Researcher: The target is ParE, a plasmid stabilization system protein from Cyclobacteriaceae: MDERVIWTDEAEDQFFNVLDYWKNRTQSYSYPIKIKEELDQRILFILENPLIGKESEIPGVRSLNFLKYFKIIYGIYKGQLVILNFWDMRQDPEGNPFS

The starting nanobody, numbered sequentially along its chain, is: QVQLQESGGGLVQAGGSLRLSCAASGRISSNDVMGWFRQAPGKEREFVAAISTSDGSTKYVDSVKGRFTISRDNSKNTVYLEMNSLKPEDTAVYYCGASILPFRRAGDPDYYVYWGQGTQVTVSS

Here is the predicted structure of the unmutated complex.
Amino acid sequence: MDERVIWTDEAEDQFFNVLDYWKNRTQSYSYPIKIKEELDQRILFILENPLIGKESEIPGVRSLNFLKYFKIIYGIYKGQLVILNFWDMRQDPEGNPFS
Amino acid sequence: QVQLQESGGGLVQAGGSLRLSCAASGRISSNDVMGWFRQAPGKEREFVAAISTSDGSTKYVDSVKGRFTISRDNSKNTVYLEMNSLKPEDTAVYYCGASILPFRRAGDPDYYVYWGQGTQVTVSS
């Protein structure tokens, strides 16, 4: 069923770093769990509505925001959703356009 | 949210086999990784095996490689742990867990936020 979602190594590391940052900052798993649950709902929504996200300058690459500050960068390739990047727009100075 | 229920534990002689099952209910599709951990008396819960729900990749602790096999039902929210060539040191309560991290971090118990109640496996010599 969920074989249709693939994470790049970069996106996995970005997701871990965001969850780890908020776990340490809040001293709790509550917000990391909320981030994951909302992310999963957005992923299911994208799987049902592949064109919902904002199209980027790169053909076939889209983005979608959730919980105000988090951004998913993704594409659909051969019927599979590939998560390319994951950002917390408040805290990523390297790749974040708002840093 | 997600509820996990283990079954299949019991008493077995050394060299024997058991098959554990973990049935998940709720929104299991929101969790990409299922894993098995075990806890012997007086010890911390330790990683045994994990499986990715997205591509079926597996990971094992070294002490069980070649003896244990983790698998999942293709269309069901059920994960299995086939345990062969059991040793007395495998005696523990076995817990099924679901992780909020992608598979590369599947051995890290800190982000398994859904747990079953455990099933006892006892291996006699």

Where do they meet?

Modeller: Mainly on ParE's helices, where Phe15, Phe16, Leu19, Tyr29, Pro32 and Ile33 offer hydrophobic surface among charged residues such as Asp13, Asp20, Lys23 and Lys36. The nanobody's CDR3 loop makes most contacts. All structures and binding effects here come from prediction, not experiment. Each round mutates the template, the best nanobody so far.

Researcher: What does phenylalanine in place of Val113 do?

Modeller: It is predicted to bind worse. This CDR3 valine rests against target Ile33, and the variant has no reliable pose. The ring may be too bulky.

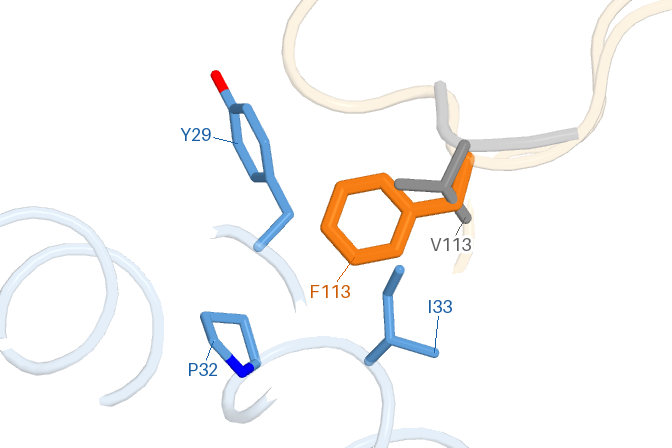
Phenylalanine in place of Val113, overlaid on the template's pose near target Tyr29, Pro32 and Ile33, with the old side chain gray, the new orange and target residues blue. Only one of the repeated predictions is pictured each time, with dashes for its possible hydrogen bonds; a bond that most other predictions lack is treated as absent in the text.

Researcher: And aspartate in place of Phe103, in CDR3?

Modeller: That underperforms in silico, with uncertain placement. Phe103 has no steady target contact, so lost contacts don't explain it. The new charge might be repelled by nearby target Glu12.

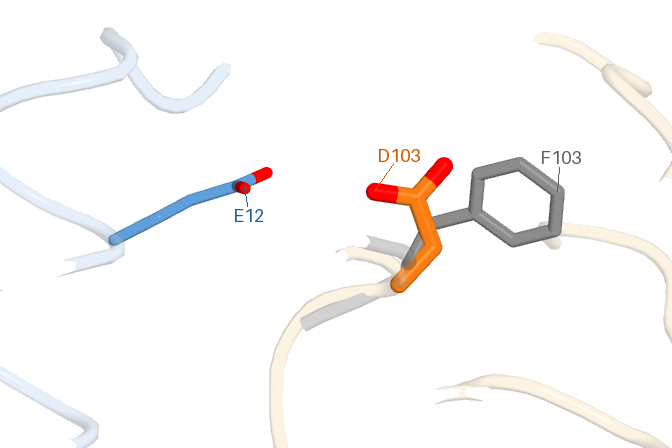
Aspartate in place of Phe103, overlaid on the template's pose near target Glu12.

Researcher: What about aspartate in place of Arg105 with tryptophan in place of Tyr114, both in CDR3?

Modeller: The pair is expected to reduce affinity sharply. Arg105 forms a salt bridge with target Asp13 and lies against Phe16, while Tyr114 only grazes target Ile33 and Glu37. No dependable pose emerges. Charge reversal is a plausible cause, but the effects can't be separated.

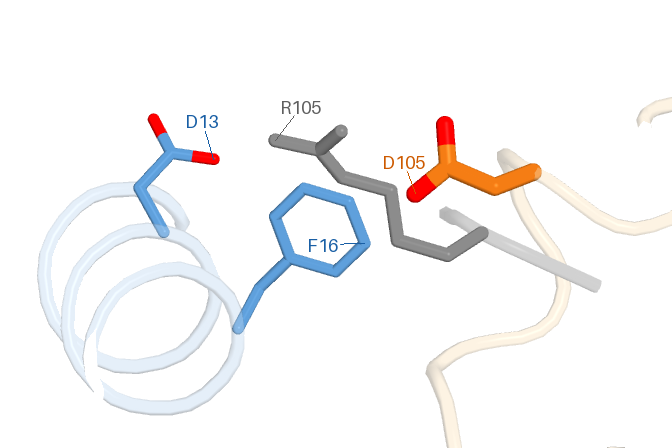
Aspartate in place of Arg105, with target Asp13 and Phe16.

Researcher: Leucine in place of Ile100, plus lysine in place of Arg105?

Modeller: Together they are predicted to weaken binding, and the pose becomes uncertain. Ile100, in CDR3, nestles among target Leu19, Pro32, Ile33 and Lys36. Leucine branches differently and lysine lacks arginine's flat guanidinium group, so either could spoil the fit.

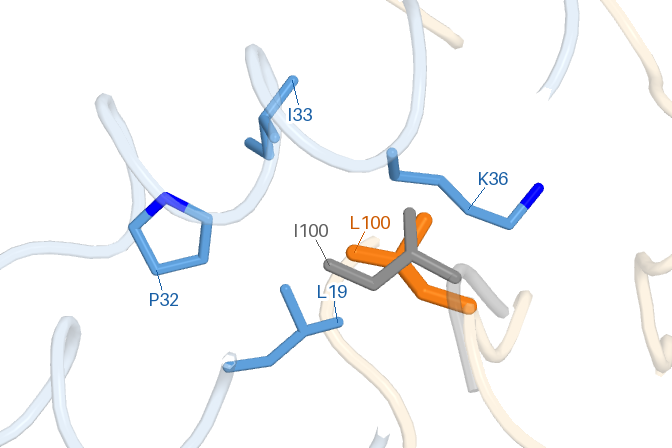
Leucine in place of Ile100, with target Leu19, Pro32, Ile33 and Lys36.

Researcher: Suppose lysine in place of Arg105 comes with asparagine in place of Tyr114.

Modeller: This also underperforms in silico, without a trustworthy pose. Lysine keeps the charge facing target Asp13, but asparagine removes a ring near target Ile33, so neither can be singled out.

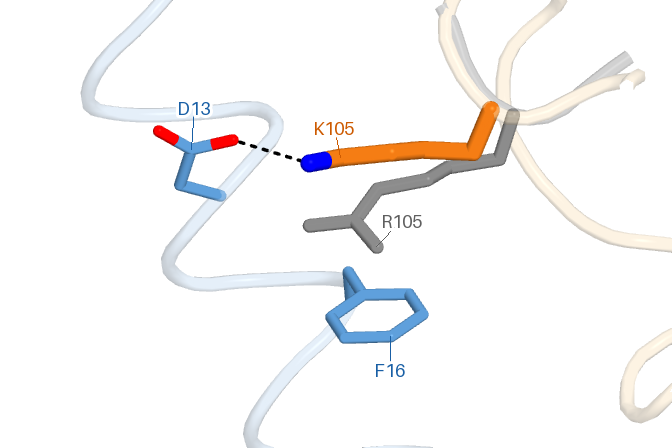
Lysine in place of Arg105, with target Asp13 and Phe16.

Researcher: How does valine in place of Ile100 fare?

Modeller: It is predicted to bind much worse and cannot be placed reliably. Valine is one carbon shorter, and probably underfills the space between target Leu19, Pro32 and Ile33.

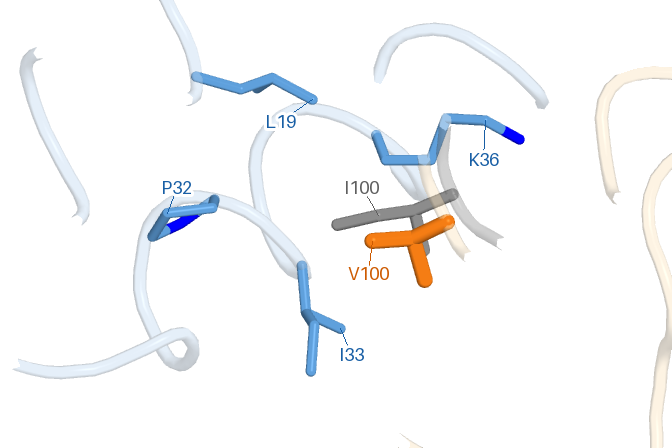
Valine in place of Ile100, with target Leu19, Pro32, Ile33 and Lys36.

Researcher: Glutamine in place of Tyr111?

Modeller: Affinity is expected to fall. This CDR3 tyrosine touches target Phe16, Leu19, Lys23 and Tyr29 and hydrogen-bonds to Asp20. Glutamine's pose is unresolved; it can hydrogen-bond, but presumably cannot replace the ring's broad surface.

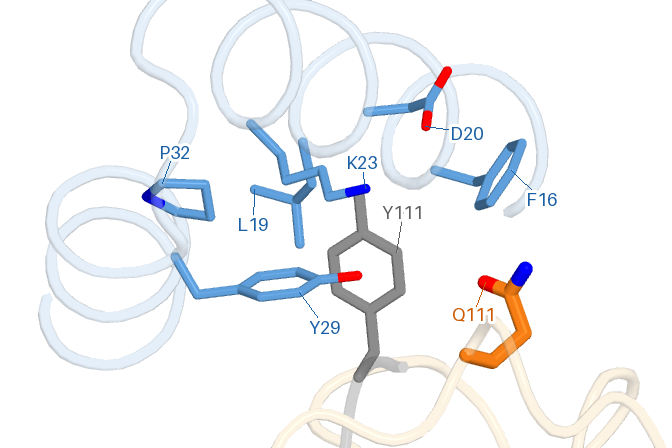
Glutamine in place of Tyr111, with target Phe16, Leu19, Asp20, Lys23 and Tyr29.

Researcher: What about leucine in place of Asp32 and glycine in place of Pro102?

Modeller: They are predicted to weaken binding greatly, leaving no clear pose. Asp32, in CDR1, forms a salt bridge with target Lys36, and Pro102 sits against target Glu12 and Phe15. Leucine removes the charge and glycine may loosen CDR3; either could contribute.

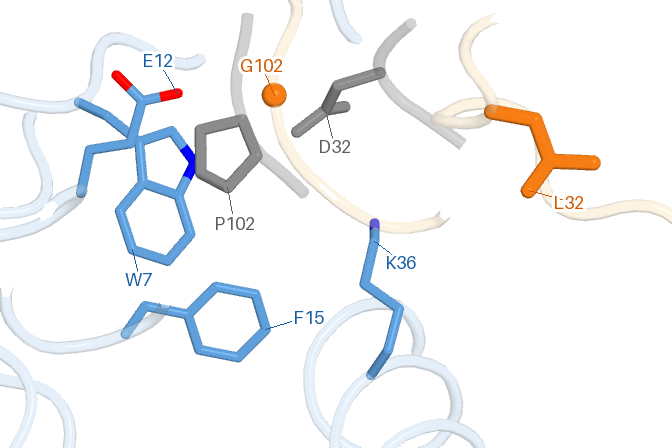
Leucine in place of Asp32 and glycine in place of Pro102, with target Trp7, Glu12, Phe15 and Lys36.

Researcher: And asparagine in place of Arg105, alone?

Modeller: It underperforms badly in silico, with no settled pose. Short and neutral, it likely loses both the salt bridge to target Asp13 and the reach to Phe16.

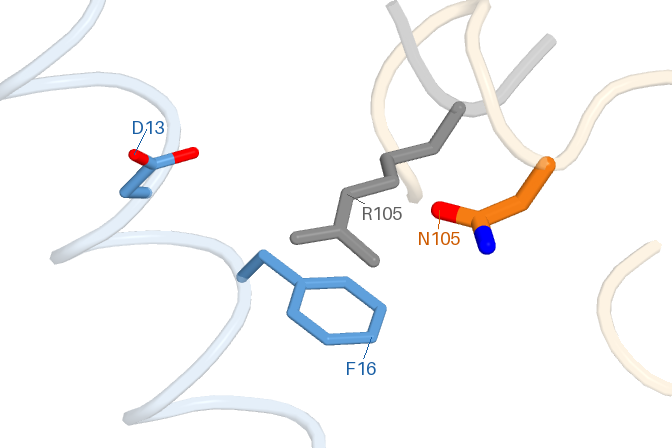
Asparagine in place of Arg105, with target Asp13 and Phe16.

Researcher: Tryptophan in place of Asp32, with phenylalanine in place of Leu101?

Modeller: This pair is predicted to bind better and becomes the template. Trp32 trades the salt bridge for packing against target Lys36. In CDR3, Leu101 touches only target Phe16, whereas Phe101 also reaches Leu19, Asp20, Lys23 and Tyr29. The binder's Pro102 gains target Phe16, and its Tyr111 loses target Tyr29. Broader packing probably helps, though neither mutation can take sole credit.

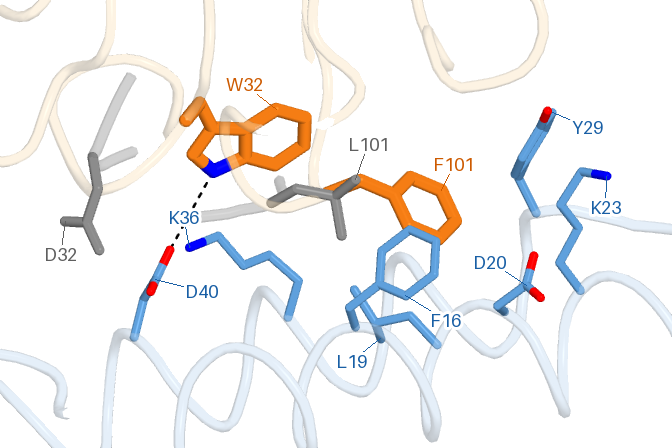
Tryptophan in place of Asp32 and phenylalanine in place of Leu101, with target Phe16, Leu19, Tyr29 and Lys36.

Researcher: What does serine in place of Phe103 do?

Modeller: It is expected to enhance affinity and is carried forward. Neither side chain contacts ParE steadily, but in CDR1, Ser30 gains a backbone hydrogen bond with target Lys36 and Asn31 meets target Trp7. The effect looks indirect: a small residue may let the loops settle, provided it lacks aspartate's charge.

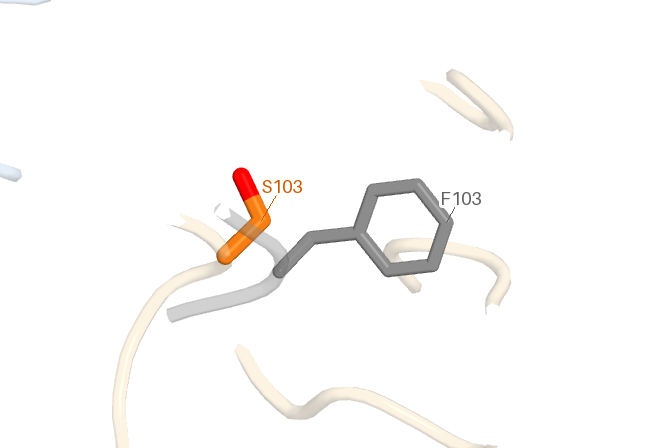
Serine in place of Phe103, with no target residue close enough to show.

Researcher: And leucine in place of Ile100, by itself?

Modeller: Predicted binding is much weaker, and the pose is uncertain. With valine also falling short, the patch around target Leu19, Pro32 and Ile33 seems to need isoleucine's shape as well as its size.

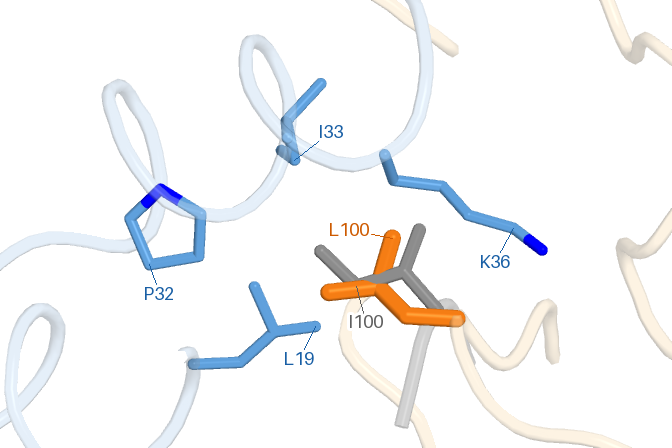
Leucine in place of Ile100, with target Leu19, Pro32, Ile33 and Lys36.

Researcher: Valine in place of Arg104, in CDR3?

Modeller: That is expected to reduce affinity steeply. Valine keeps arginine's contact with target Phe16 but loses its salt bridge to Asp13 and hydrogen bond to Asn17, suggesting that the charged tip matters.

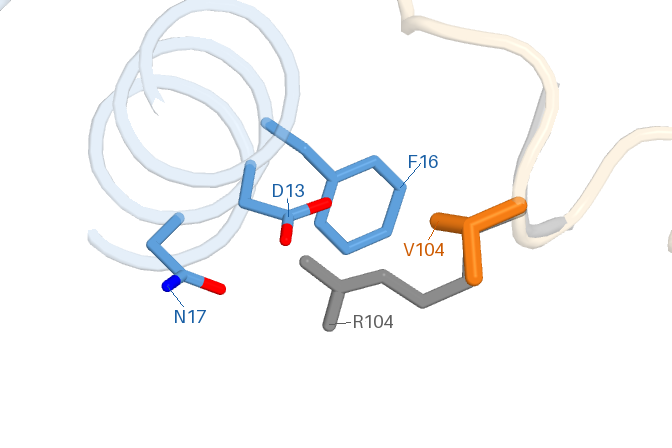
Valine in place of Arg104, with target Asp13, Phe16 and Asn17.

Researcher: How about tyrosine in place of Trp32 and arginine in place of Phe101?

Modeller: The variant is predicted to bind far worse and has no credible pose. Trp32 lies along target Lys36 and here hydrogen-bonds to Asp40, which tyrosine may not reproduce. Arginine brings charge to the largely hydrophobic patch around target Phe16 and Leu19. Either could be responsible.

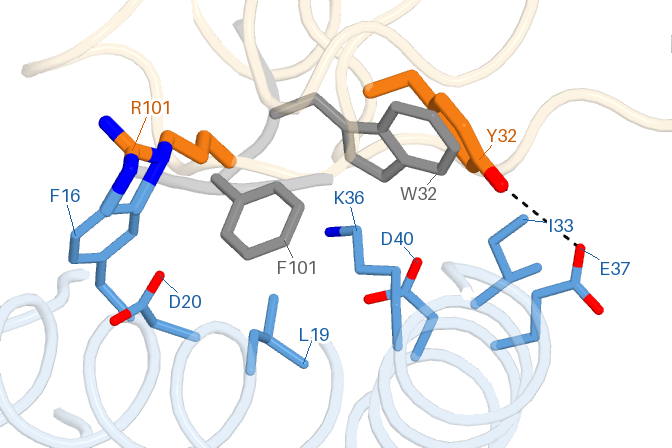
Tyrosine in place of Trp32 and arginine in place of Phe101, with target Phe16, Leu19, Lys36 and Asp40.

Researcher: Tryptophan in place of Asp110, in CDR3?

Modeller: It underperforms heavily in silico. The backbone hydrogen bond to target Tyr29 survives, but the salt bridge with target Lys23 becomes mere packing. The binder's Tyr111 loses packing against target Asp20, while its Asn31 gains target Phe15. Losing the charge pair is the likeliest cost.

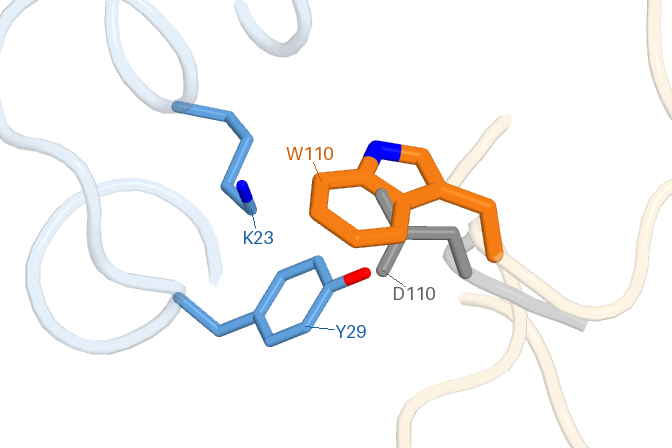
Tryptophan in place of Asp110, with target Lys23 and Tyr29.

Researcher: What happens with proline in place of Val113?

Modeller: It is predicted to strengthen binding and joins the template. Valine here touches target Tyr29 and Ile33; proline keeps only Tyr29. The binder also loses hydrogen bonds from Asn31 to target Lys36 and Trp32 to target Asp40, plus Phe101's contact with target Asp20. Contacts don't explain the gain; perhaps proline steadies the loop without phenylalanine's bulk.

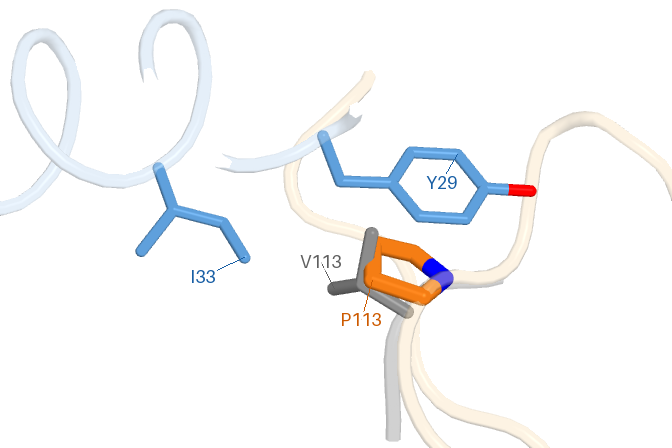
Proline in place of Val113, with target Tyr29 and Ile33.

Researcher: Glycine in place of Tyr112?

Modeller: A large drop in affinity is expected, with no reliable pose. Tyr112 only brushes target Tyr29, so its role may instead be to support CDR3's shape.

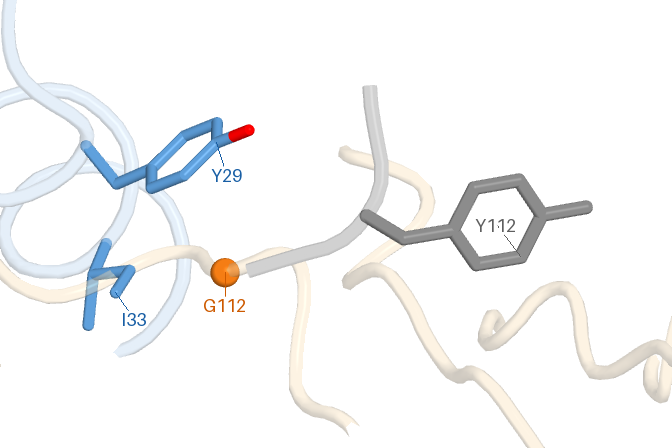
Glycine in place of Tyr112, overlaid on the template's pose near target Tyr29 and Ile33.

Researcher: And tryptophan in place of Thr53, in CDR2?

Modeller: It is predicted to bind worse. Threonine scarcely reaches target Met1, whereas tryptophan rests against it. The binder's Ser30 also gains a hydrogen bond to target Trp7, and its Asn31 meets target Phe15. These added contacts don't account for the decline.

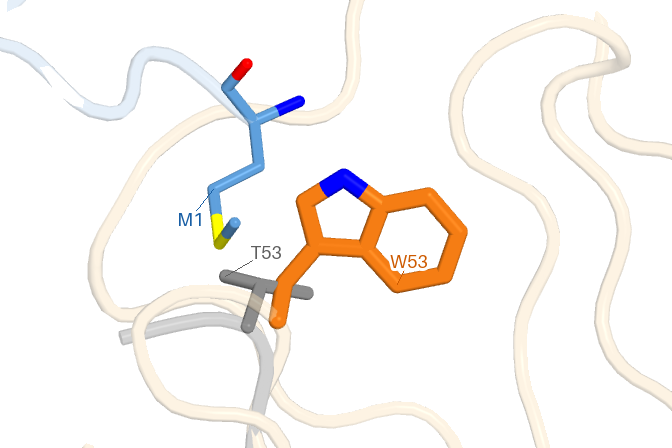
Tryptophan in place of Thr53, with target Met1.

Researcher: Which design is best overall?

Modeller: The one carrying Trp32, Phe101, Ser103 and Pro113. It has a confidently modelled interface and is predicted to bind far better than the start: QVQLQESGGGLVQAGGSLRLSCAASGRISSNWVMGWFRQAPGKEREFVAAISTSDGSTKYVDSVKGRFTISRDNSKNTVYLEMNSLKPEDTAVYYCGASIFPSRRAGDPDYYPYWGQGTQVTVSS

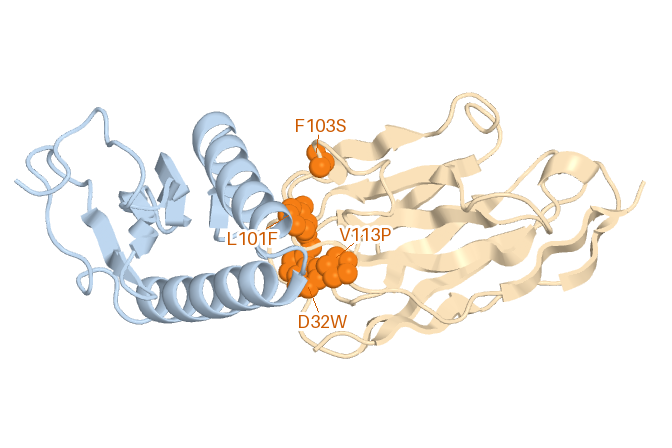
The final complex, with the target pale blue, the binder pale orange and side chains that differ from the start as orange spheres.

Researcher: So what does ParE want from a binder?

Modeller: The predictions favor a closely fitted hydrophobic centre: Ile100 against target Leu19, Pro32 and Ile33, Pro102 against target Phe15 and Phe16, and the rings of Phe101 and Tyr111 over target Phe16 and Lys23. Trp32 on target Lys36 is favored together with Phe101. Around this, they favor Arg104 facing target Asp13 and Asp110 facing target Lys23. Arg105 is worth keeping too, though in the final pose it only lies against target Phe16. For loop shape, they prefer small, neutral Ser103, compact Pro113 and the retained Tyr112. Avoid reshaping Ile100, removing those charges, stripping the rings from positions 111 and 112, or adding bulk at 53 or 113.